# Shaping a nanobody interface against Helicobacter ClpS

The target was the core domain of a ClpS adaptor protein from an unclassified Helicobacter.

Target sequence: MNDNSLQKDSVLPIFNAVVILKDDDLTLEFLLSLLTSLFRKNEMEANDIIMDVYHNDESVVGIYTYDIAEYKTQLALGLARSLGESLRLELRRVA

Starting nanobody sequence: QVQLQESGGGLVQAGGSLKLSCTASGLTDSINYMGWFRQIARKKREFVASISLSSGKANYLDSVKGRFIISRDDAKNTLYLQMNSLKPEDTAVYYCAAVEFSDEGGEFVSTWYWGQGTQVTVSS

This is the structural model for those sequences.
């Protein structure tokens, strides 16, 4: 009878932070293009992220479900490689 | 329609120089980068250099840094690649490219435009 404990929804979304790391060779305007277009930040949010990177060597760009975080990260890294940009992104699980 | 045409390739001795040109037509203000790529027969196309059209900042493949210089002339819509101290491994077909970023219904899209290529051959 009681599969009720087995019927609890056990699928919880896994969230990841996309984190940008400081890199002195990264073109600022390339980063701004990614933040505003791919990561959908407005001007104030993008500026805050850039200041965080310069002061703290890293910043959270956004928090997404794992599949979306990985998609956005791979797209950004692929474009950076194609243009010779030195972009560093990490996924970090959010507890 | 964006169209790109390369010129300036040719045969040169090792240690020599060449200057490639890429004349562009149909460029819009939405083009974010232009660049040079090269392809040795039967290999994947390799990044050589790029330049941001808004800031003018250039990026280079490590093996060409200090030897190649990318630049542009906005008035003529022409991209250049000055190639100095050429080596036999620089032998390739060189392609000009332009890239625009856009937002299509909430999705980020990069659109690439390519020229037909110009052959550079460096003899030892």
């Amino acid at each position: 009878m009681n599969d009720n404990s087995l019927q609890k929804d056990s699928v919880l979304p896994i969230f990841n932070a996309v984190v940008i790391l400081k890199d002195d060779d990264l073109t600022l305007e390339f980063l701004l293009s990614l933040l505003t277009s791919l990561f959908r930040k407005n001007e104030m949010e993008a500026n805050d992220i850039i200041m965080d990177v310069y002061h703290n060597d890293e910043s959270v760009v956004g928090i997404y479900t794992y599949d979306i975080a990985e998609y956005k990260t791979q797209l950004a890294l692929g474009l950076a490689r194609s243009l010779g940009e030195s972009l560093r992104l990490e996924l970090r699980r959010v507890a | 329609q964006v169209q790109l045409q390369e010129s300036g390739g040719g045969l040169v001795q090792a240690g020599g120089s060449l200057k490639l040109s890429c004349t562009a037509s149909g460029l819009t203000d939405s083009i974010n980068y232009m660049g040079w790529f090269r392809q040795i027969a039967r290999k994947k196309r390799e990044f050589v250099a790029s330049i941001s059209l808004s800031s003018g900042k250039a990026n280079y493949l490590d093996s060409v840094k200090g030897r190649f210089i990318i630049s542009r002339d906005d008035a003529k819509n022409t991209l250049y690649l000055q190639m100095n101290s050429l080596k036999p491994e620089d032998t390739a077909v060189y392609y000009c490219a332009a890239v625009e970023f856009s937002d299509e219904g909430g999705e980020f899209v990069s659109t690439w435009y390519w020229g037909q290529g110009t052959q550079v051959t460096v003899s030892s």

The site was largely helical, with a hydrophobic patch formed by target F30, L38, L75, L79 and L83. Around it lay polar target residues, including T27, E29, R40 and E85. The nanobody approached with its three binding loops, CDR1 to CDR3, and part of its framework. Residues are numbered sequentially along each chain, not by an antibody scheme.

All structures and outcomes described here were computed, and none has been tested experimentally. Each trial made one or more swaps in the current lead, the best design up to that point, and was compared with it.

## CDR3 and the helical face

Trial 1 combined N32D in CDR1 with F101N, G106E and S110D in CDR3. Binder F101 had packed against target F30, S33, L79 and L83, while N32, G106 and S110 had only grazed target S33, R40 and L79, respectively. The set was predicted to be damaging and was dropped. No reliable binding pose emerged. Replacing an aromatic ring with a small amide may have weakened the hydrophobic packing, but the three new acidic groups could also have contributed.

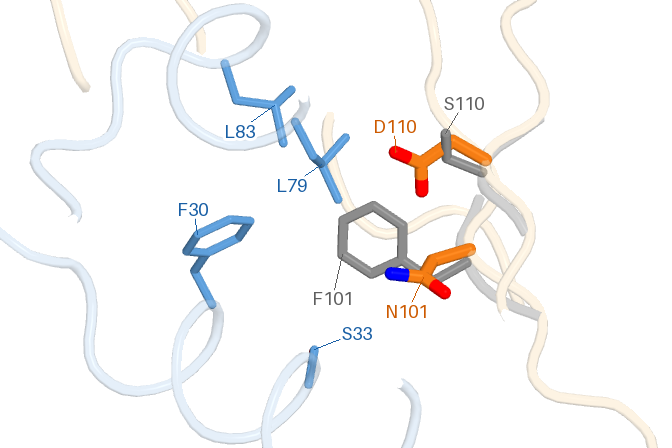
F101N and S110D, overlaid on the earlier pose near target F30, S33, L79 and L83, with old side chains gray, new ones orange and target residues blue. Throughout, dashed lines are the polar contacts of just the one model drawn; the text goes by what most predictions agree on, which may be fewer bonds.

Trial 2 brought together N32K in CDR1 and D103E, S110N and T111V in CDR3. Binder D103 had formed a salt bridge with target R40, N32 and S110 had lightly touched target S33 and L79, and T111 had made no lasting contact. This combination was predicted to be advantageous, and all four swaps entered the current lead. N110 now packed against target L79, whereas K32, E103 and V111 held no steady contact. The longer asparagine may have reached the leucine more easily than serine, though no single swap could be credited.

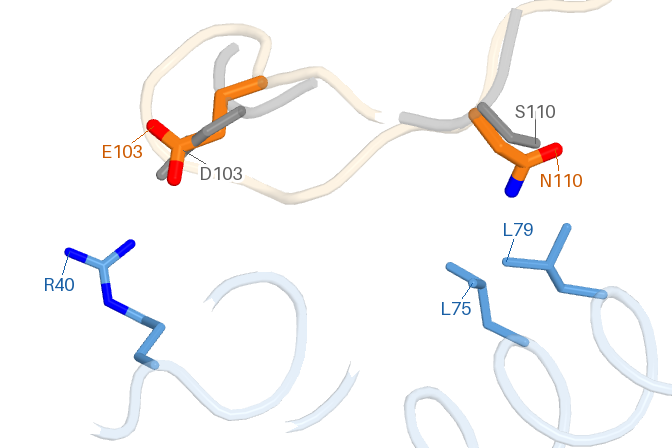
D103E and S110N, shown with target R40, L75 and L79.

Trial 3 made the CDR3 swap F108R. The phenylalanine had rested against target S37, L38, L75 and L79. Arginine was predicted to be severely damaging, so F108 stayed. The variant could not be placed confidently on the target. A pocket lined with leucines suits a nonpolar ring and probably offered little compensation for stripping water from a charged group.

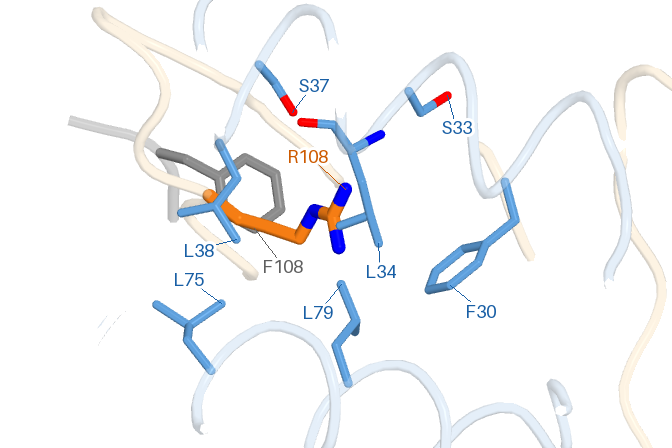
F108R, overlaid on the earlier pose among target residues including S37, L38, L75 and L79.

## CDR2 and the neighboring CDR3 contacts

Trial 4 introduced S50K in CDR2, where the serine had hydrogen-bonded to the backbone of target L83. The swap was predicted to be highly damaging and was discarded. With no dependable pose, the cause could only be inferred: a short serine can bond to a backbone at close range, where a long lysine may not fit.

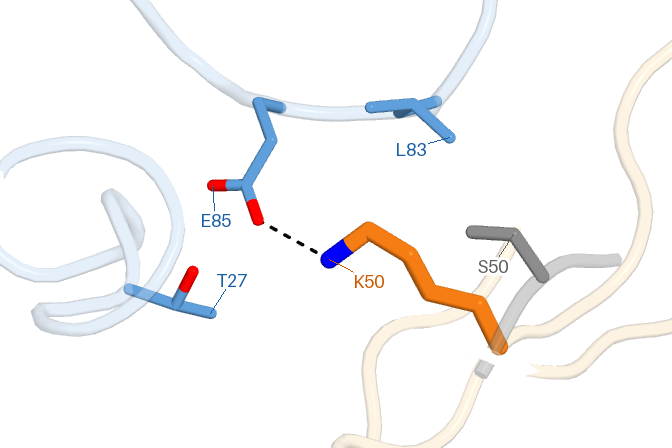
S50K beside target T27, L83 and E85.

Trial 5 tested K57R, also in CDR2. The lysine had hydrogen-bonded to target T27 and the backbone of target D25, and had packed against T27. In this design arginine was predicted to be damaging, and K57 was kept. The pose became uncertain. Both residues are positive, so the difference presumably lay in how their differently shaped tips fitted these particular surroundings.

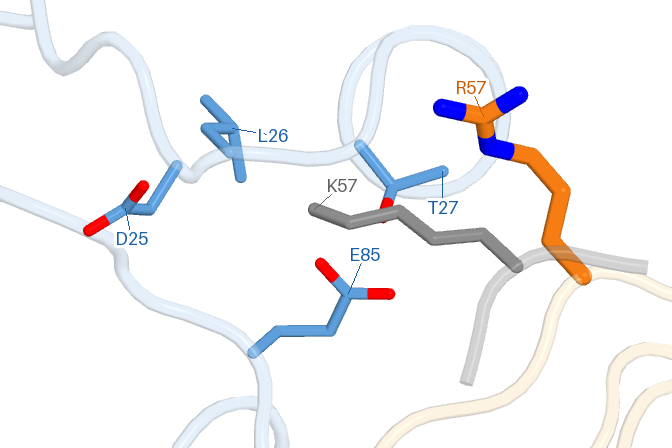
K57R near target D25, L26, T27 and E85.

In trial 6, F101L exchanged one hydrophobic CDR3 residue for another. The ring had been lying against target F30, S33, L79 and L83. Leucine was predicted to be strongly damaging and was not adopted. No convincing pose remained, suggesting that hydrophobicity alone was insufficient. A branched leucine probably could not replace the broad, flat face of phenylalanine.

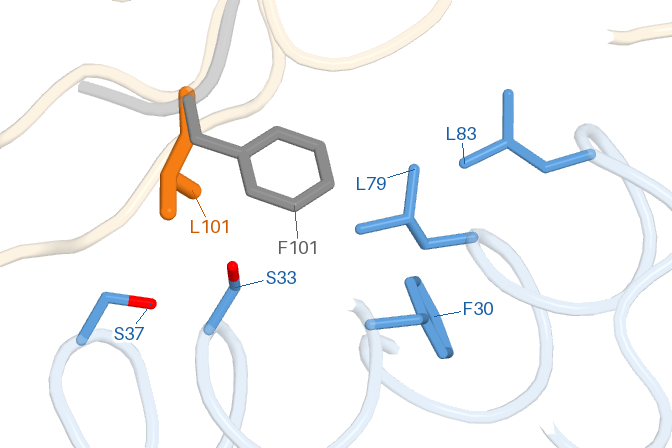
F101L, overlaid on the earlier pose with target F30, S33, S37, L79 and L83.

Trial 7 paired S55G and N59Q in CDR2 with F101G and E107I in CDR3. Binder S55 had brushed target T27 and E29, F101 had covered the same patch as before, and E107 had lacked a steady partner. N59 had packed on target G84 and hydrogen-bonded to target E85 and the L83 backbone. Together the swaps were predicted to be very damaging, and none was kept. The complex had no trustworthy pose. Losing the F101 ring was a plausible cause, given trial 6, but lengthening residue 59 could also have misplaced its amide.

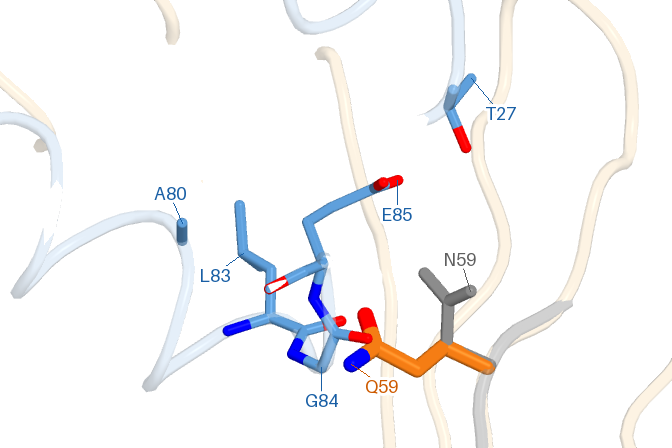
N59Q, overlaid on the earlier pose near target T27, A80, L83, G84 and E85.

Trial 8 made the CDR2 swap S54R, at a serine that had only just reached target E29. The change was predicted to be advantageous and joined the current lead. R54 packed against E29, which also gained hydrogen bonds from binder S52 and the backbone of binder S55. Binder Y33, meanwhile, stopped packing on target E85. A long, positive side chain beside the glutamate may have helped settle the loop there, although no salt bridge was seen.

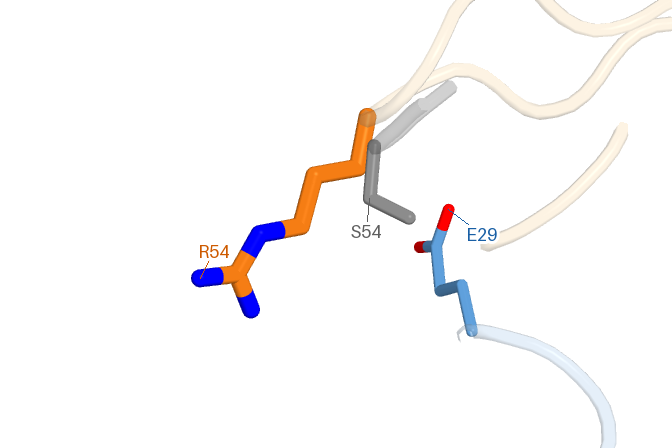
S54R next to target E29.

Trial 9 applied S50K to the design carrying R54. Here the serine had both packed against target L83 and hydrogen-bonded to its backbone. Once again lysine was predicted to be severely damaging, and S50 remained. The pose was unreliable in both backgrounds, which supported the idea that this spot had little room for a long, charged side chain.

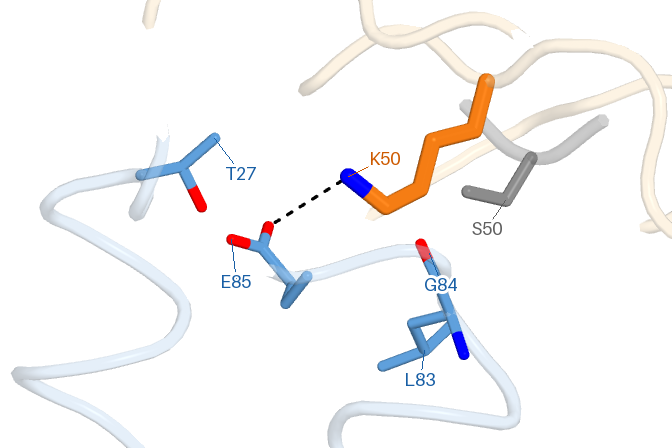
S50K with target T27, L83, G84 and E85.

## The polar rim at target R40 and T27

Trial 10 placed G106R in CDR3, where the glycine backbone had been hydrogen-bonding to target R40. This swap was predicted to be damaging and was set aside. The new arginine lay close to R40, so repulsion between the positive charges was a likely cost. Adding any side chain might also have strained the loop, since glycine can adopt backbone angles that other residues disfavor.

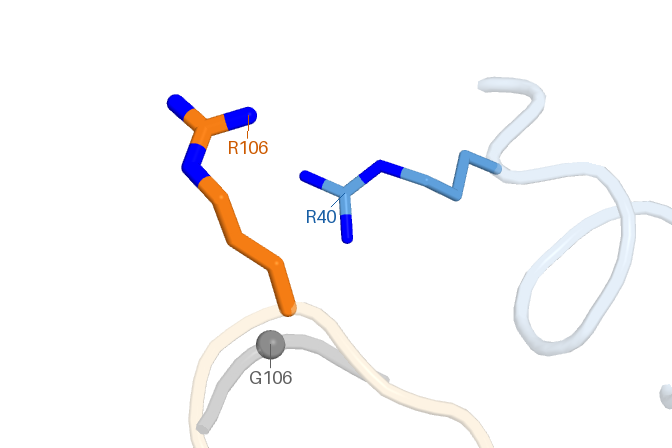
G106R beside target R40.

Trial 11 returned to K57R, now with R54 nearby in CDR2. As before, the lysine had packed on target T27 and hydrogen-bonded to it and to the target D25 backbone. This time arginine was predicted to be advantageous, and it was carried forward.

R57 kept the packing on T27 but neither hydrogen bond, while binder framework residues F37 and F47 gained packing on target S82. Binder Y33 lost its hydrogen bond to target E85, and the R54 packing and S55 backbone bond to target E29 also disappeared. These contacts did not clearly explain the gain. Since only S54R distinguished this variant from that of trial 5, the effect of residue 57 apparently depended on its neighbor.

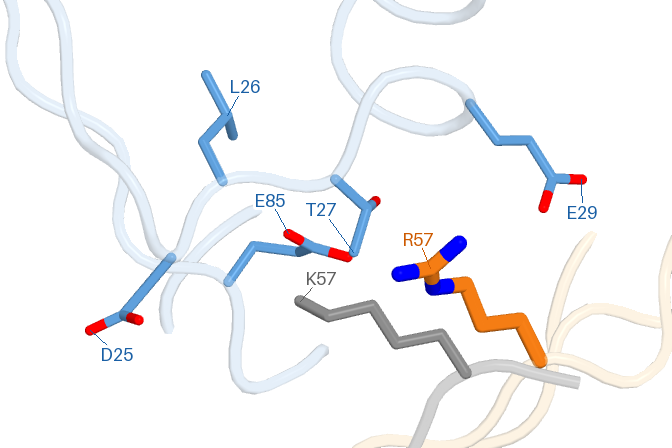
K57R with target D25, L26, T27, E29 and E85.

Trial 12 made E103P in CDR3. By this stage the glutamate had formed a salt bridge with target R40. Proline was predicted to be heavily damaging, leaving E103 in place. No pose could be assigned with confidence. Proline removes the negative charge and also constrains the backbone, and either effect could have mattered.

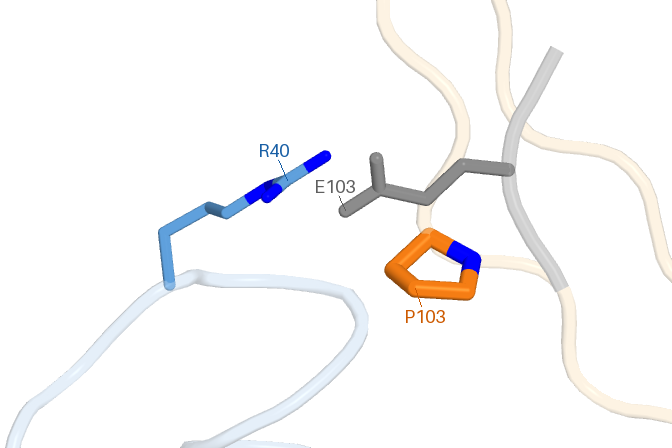
E103P, overlaid on the earlier pose near target R40.

Trial 13 tried G106Q at the glycine whose backbone had bonded to target R40. The swap was predicted to be very damaging and was rejected. The variant lacked a reliable pose. Because glutamine is neutral, charge repulsion could not account for everything at this position, and crowding or backbone strain became the more general explanation.

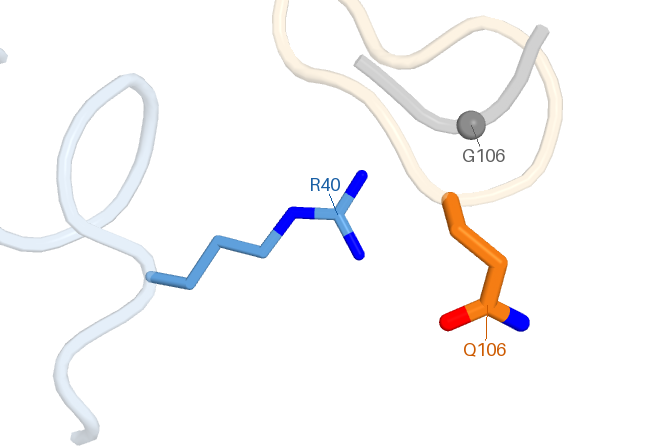
G106Q next to target R40.

Trial 14 combined Y33P in CDR1 with G106S, F108M and N110R in CDR3. Binder Y33 had packed on target L83, and the G106 backbone had bonded to target R40. F108 had contacted target S37, L38, L75 and L79, with N110 also against L79. The group was predicted to be severely damaging, and the current lead stood. No credible pose was found. Two aromatic rings and the flexible glycine had gone at once, so the blame could not be apportioned.

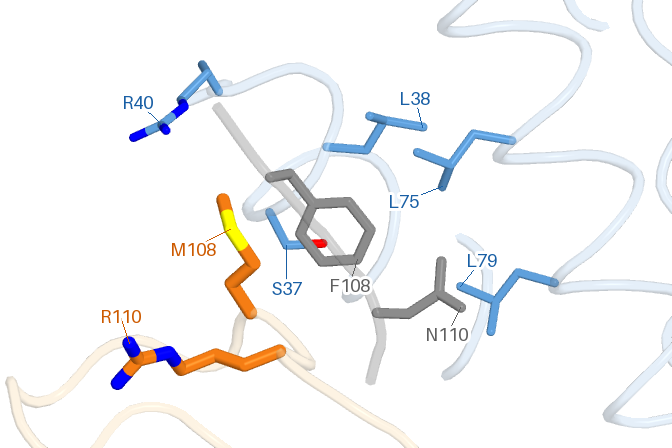
F108M and N110R, overlaid on the earlier pose with target S37, L38, R40, L75 and L79.

In trial 15, G106N put a shorter amide where the glycine backbone had met target R40. Asparagine too was predicted to be strongly damaging, so glycine was retained. The pose was again uncertain. Asparagine often accommodates glycine-like backbone angles, so the result hinted that there was little space for a side chain here.

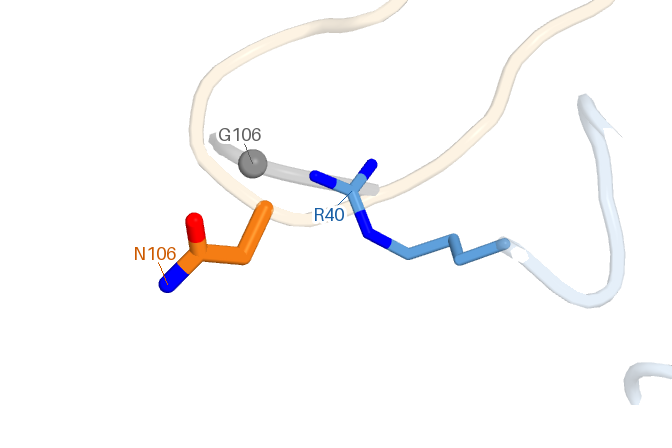
G106N near target R40.

## The contacts around target L79 and L83

Trial 16 joined S50I and S55T in CDR2 to F101D and F108W in CDR3. Binder S50 had packed and hydrogen-bonded at target L83, and S55 had bonded to target E29. F101 by then had packed only on target L79, while F108 had kept its contacts with target S37, L38, L75 and L79. These swaps were predicted to be highly damaging as a set and were all dropped. The model gave no firm pose. A lost hydroxyl at 50, a charge at 101 or extra bulk at 108 could each have contributed.

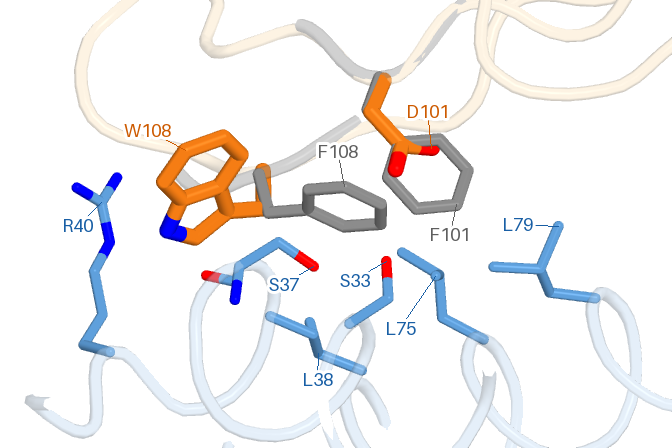
F108W and F101D, overlaid on the earlier pose with target S33, S37, L38, R40, L75 and L79.

Trial 17 made N59L in CDR2. The asparagine had packed on target G84 and hydrogen-bonded to target E85 and the L83 backbone. Leucine was predicted to be severely damaging and was not kept. No well-supported pose resulted. Leucine is similar in size but has no side-chain hydrogen-bonding groups, so it probably left those polar partners unsatisfied.

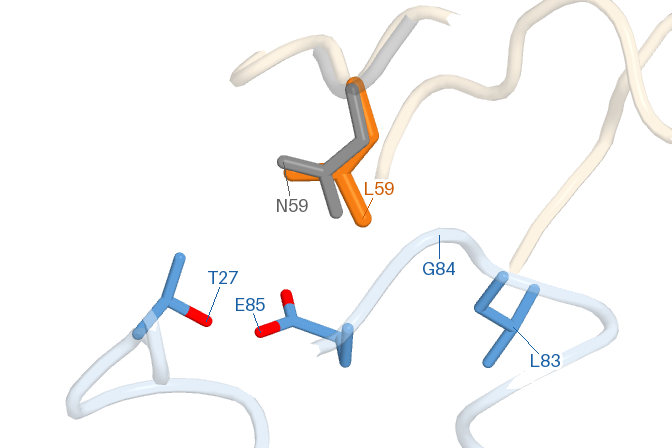
N59L beside target T27, L83, G84 and E85.

## The assembled interface

The best design was the one from trial 11, carrying N32K, S54R, K57R, D103E, S110N and T111V. It was predicted to be far better than the starting nanobody, although confidence in its modelled interface was only moderate.

Final nanobody sequence: QVQLQESGGGLVQAGGSLKLSCTASGLTDSIKYMGWFRQIARKKREFVASISLRSGRANYLDSVKGRFIISRDDAKNTLYLQMNSLKPEDTAVYYCAAVEFSEEGGEFVNVWYWGQGTQVTVSS

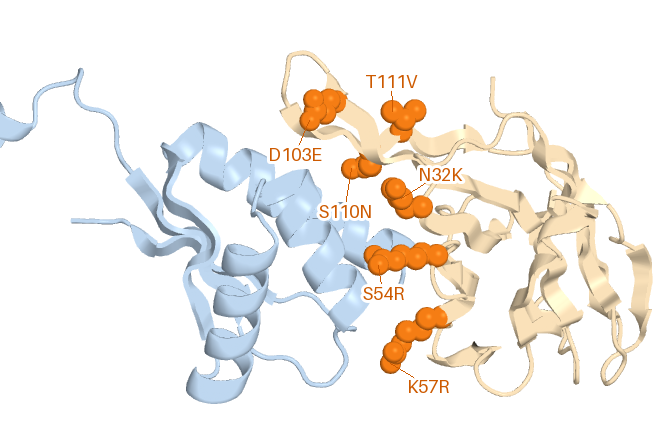
The whole final complex, with the target pale blue, the binder pale orange and side chains that differ from the start as orange spheres.

The predictions favored phenylalanines at binder positions 101 and 108 against the target's leucine-rich face, with N110 alongside at target L79. Binder Y33, F37, F47 and W112 added aromatic packing around target S82 and L83. In CDR2, the preferred residues were short and polar at 50 and 59, bonding to target L83 and E85, while binder S52 and S55 bonded to target E29.

At the rim, the final model paired binder E103 with target R40 and binder E107 with target K72, and glycine was favored at 106. Arginine was favored at binder 54, and at 57 only once R54 was present. The predictions argued against leucine at 101 or 59, arginine at 108, lysine at 50, proline at 103 and adding a side chain at 106.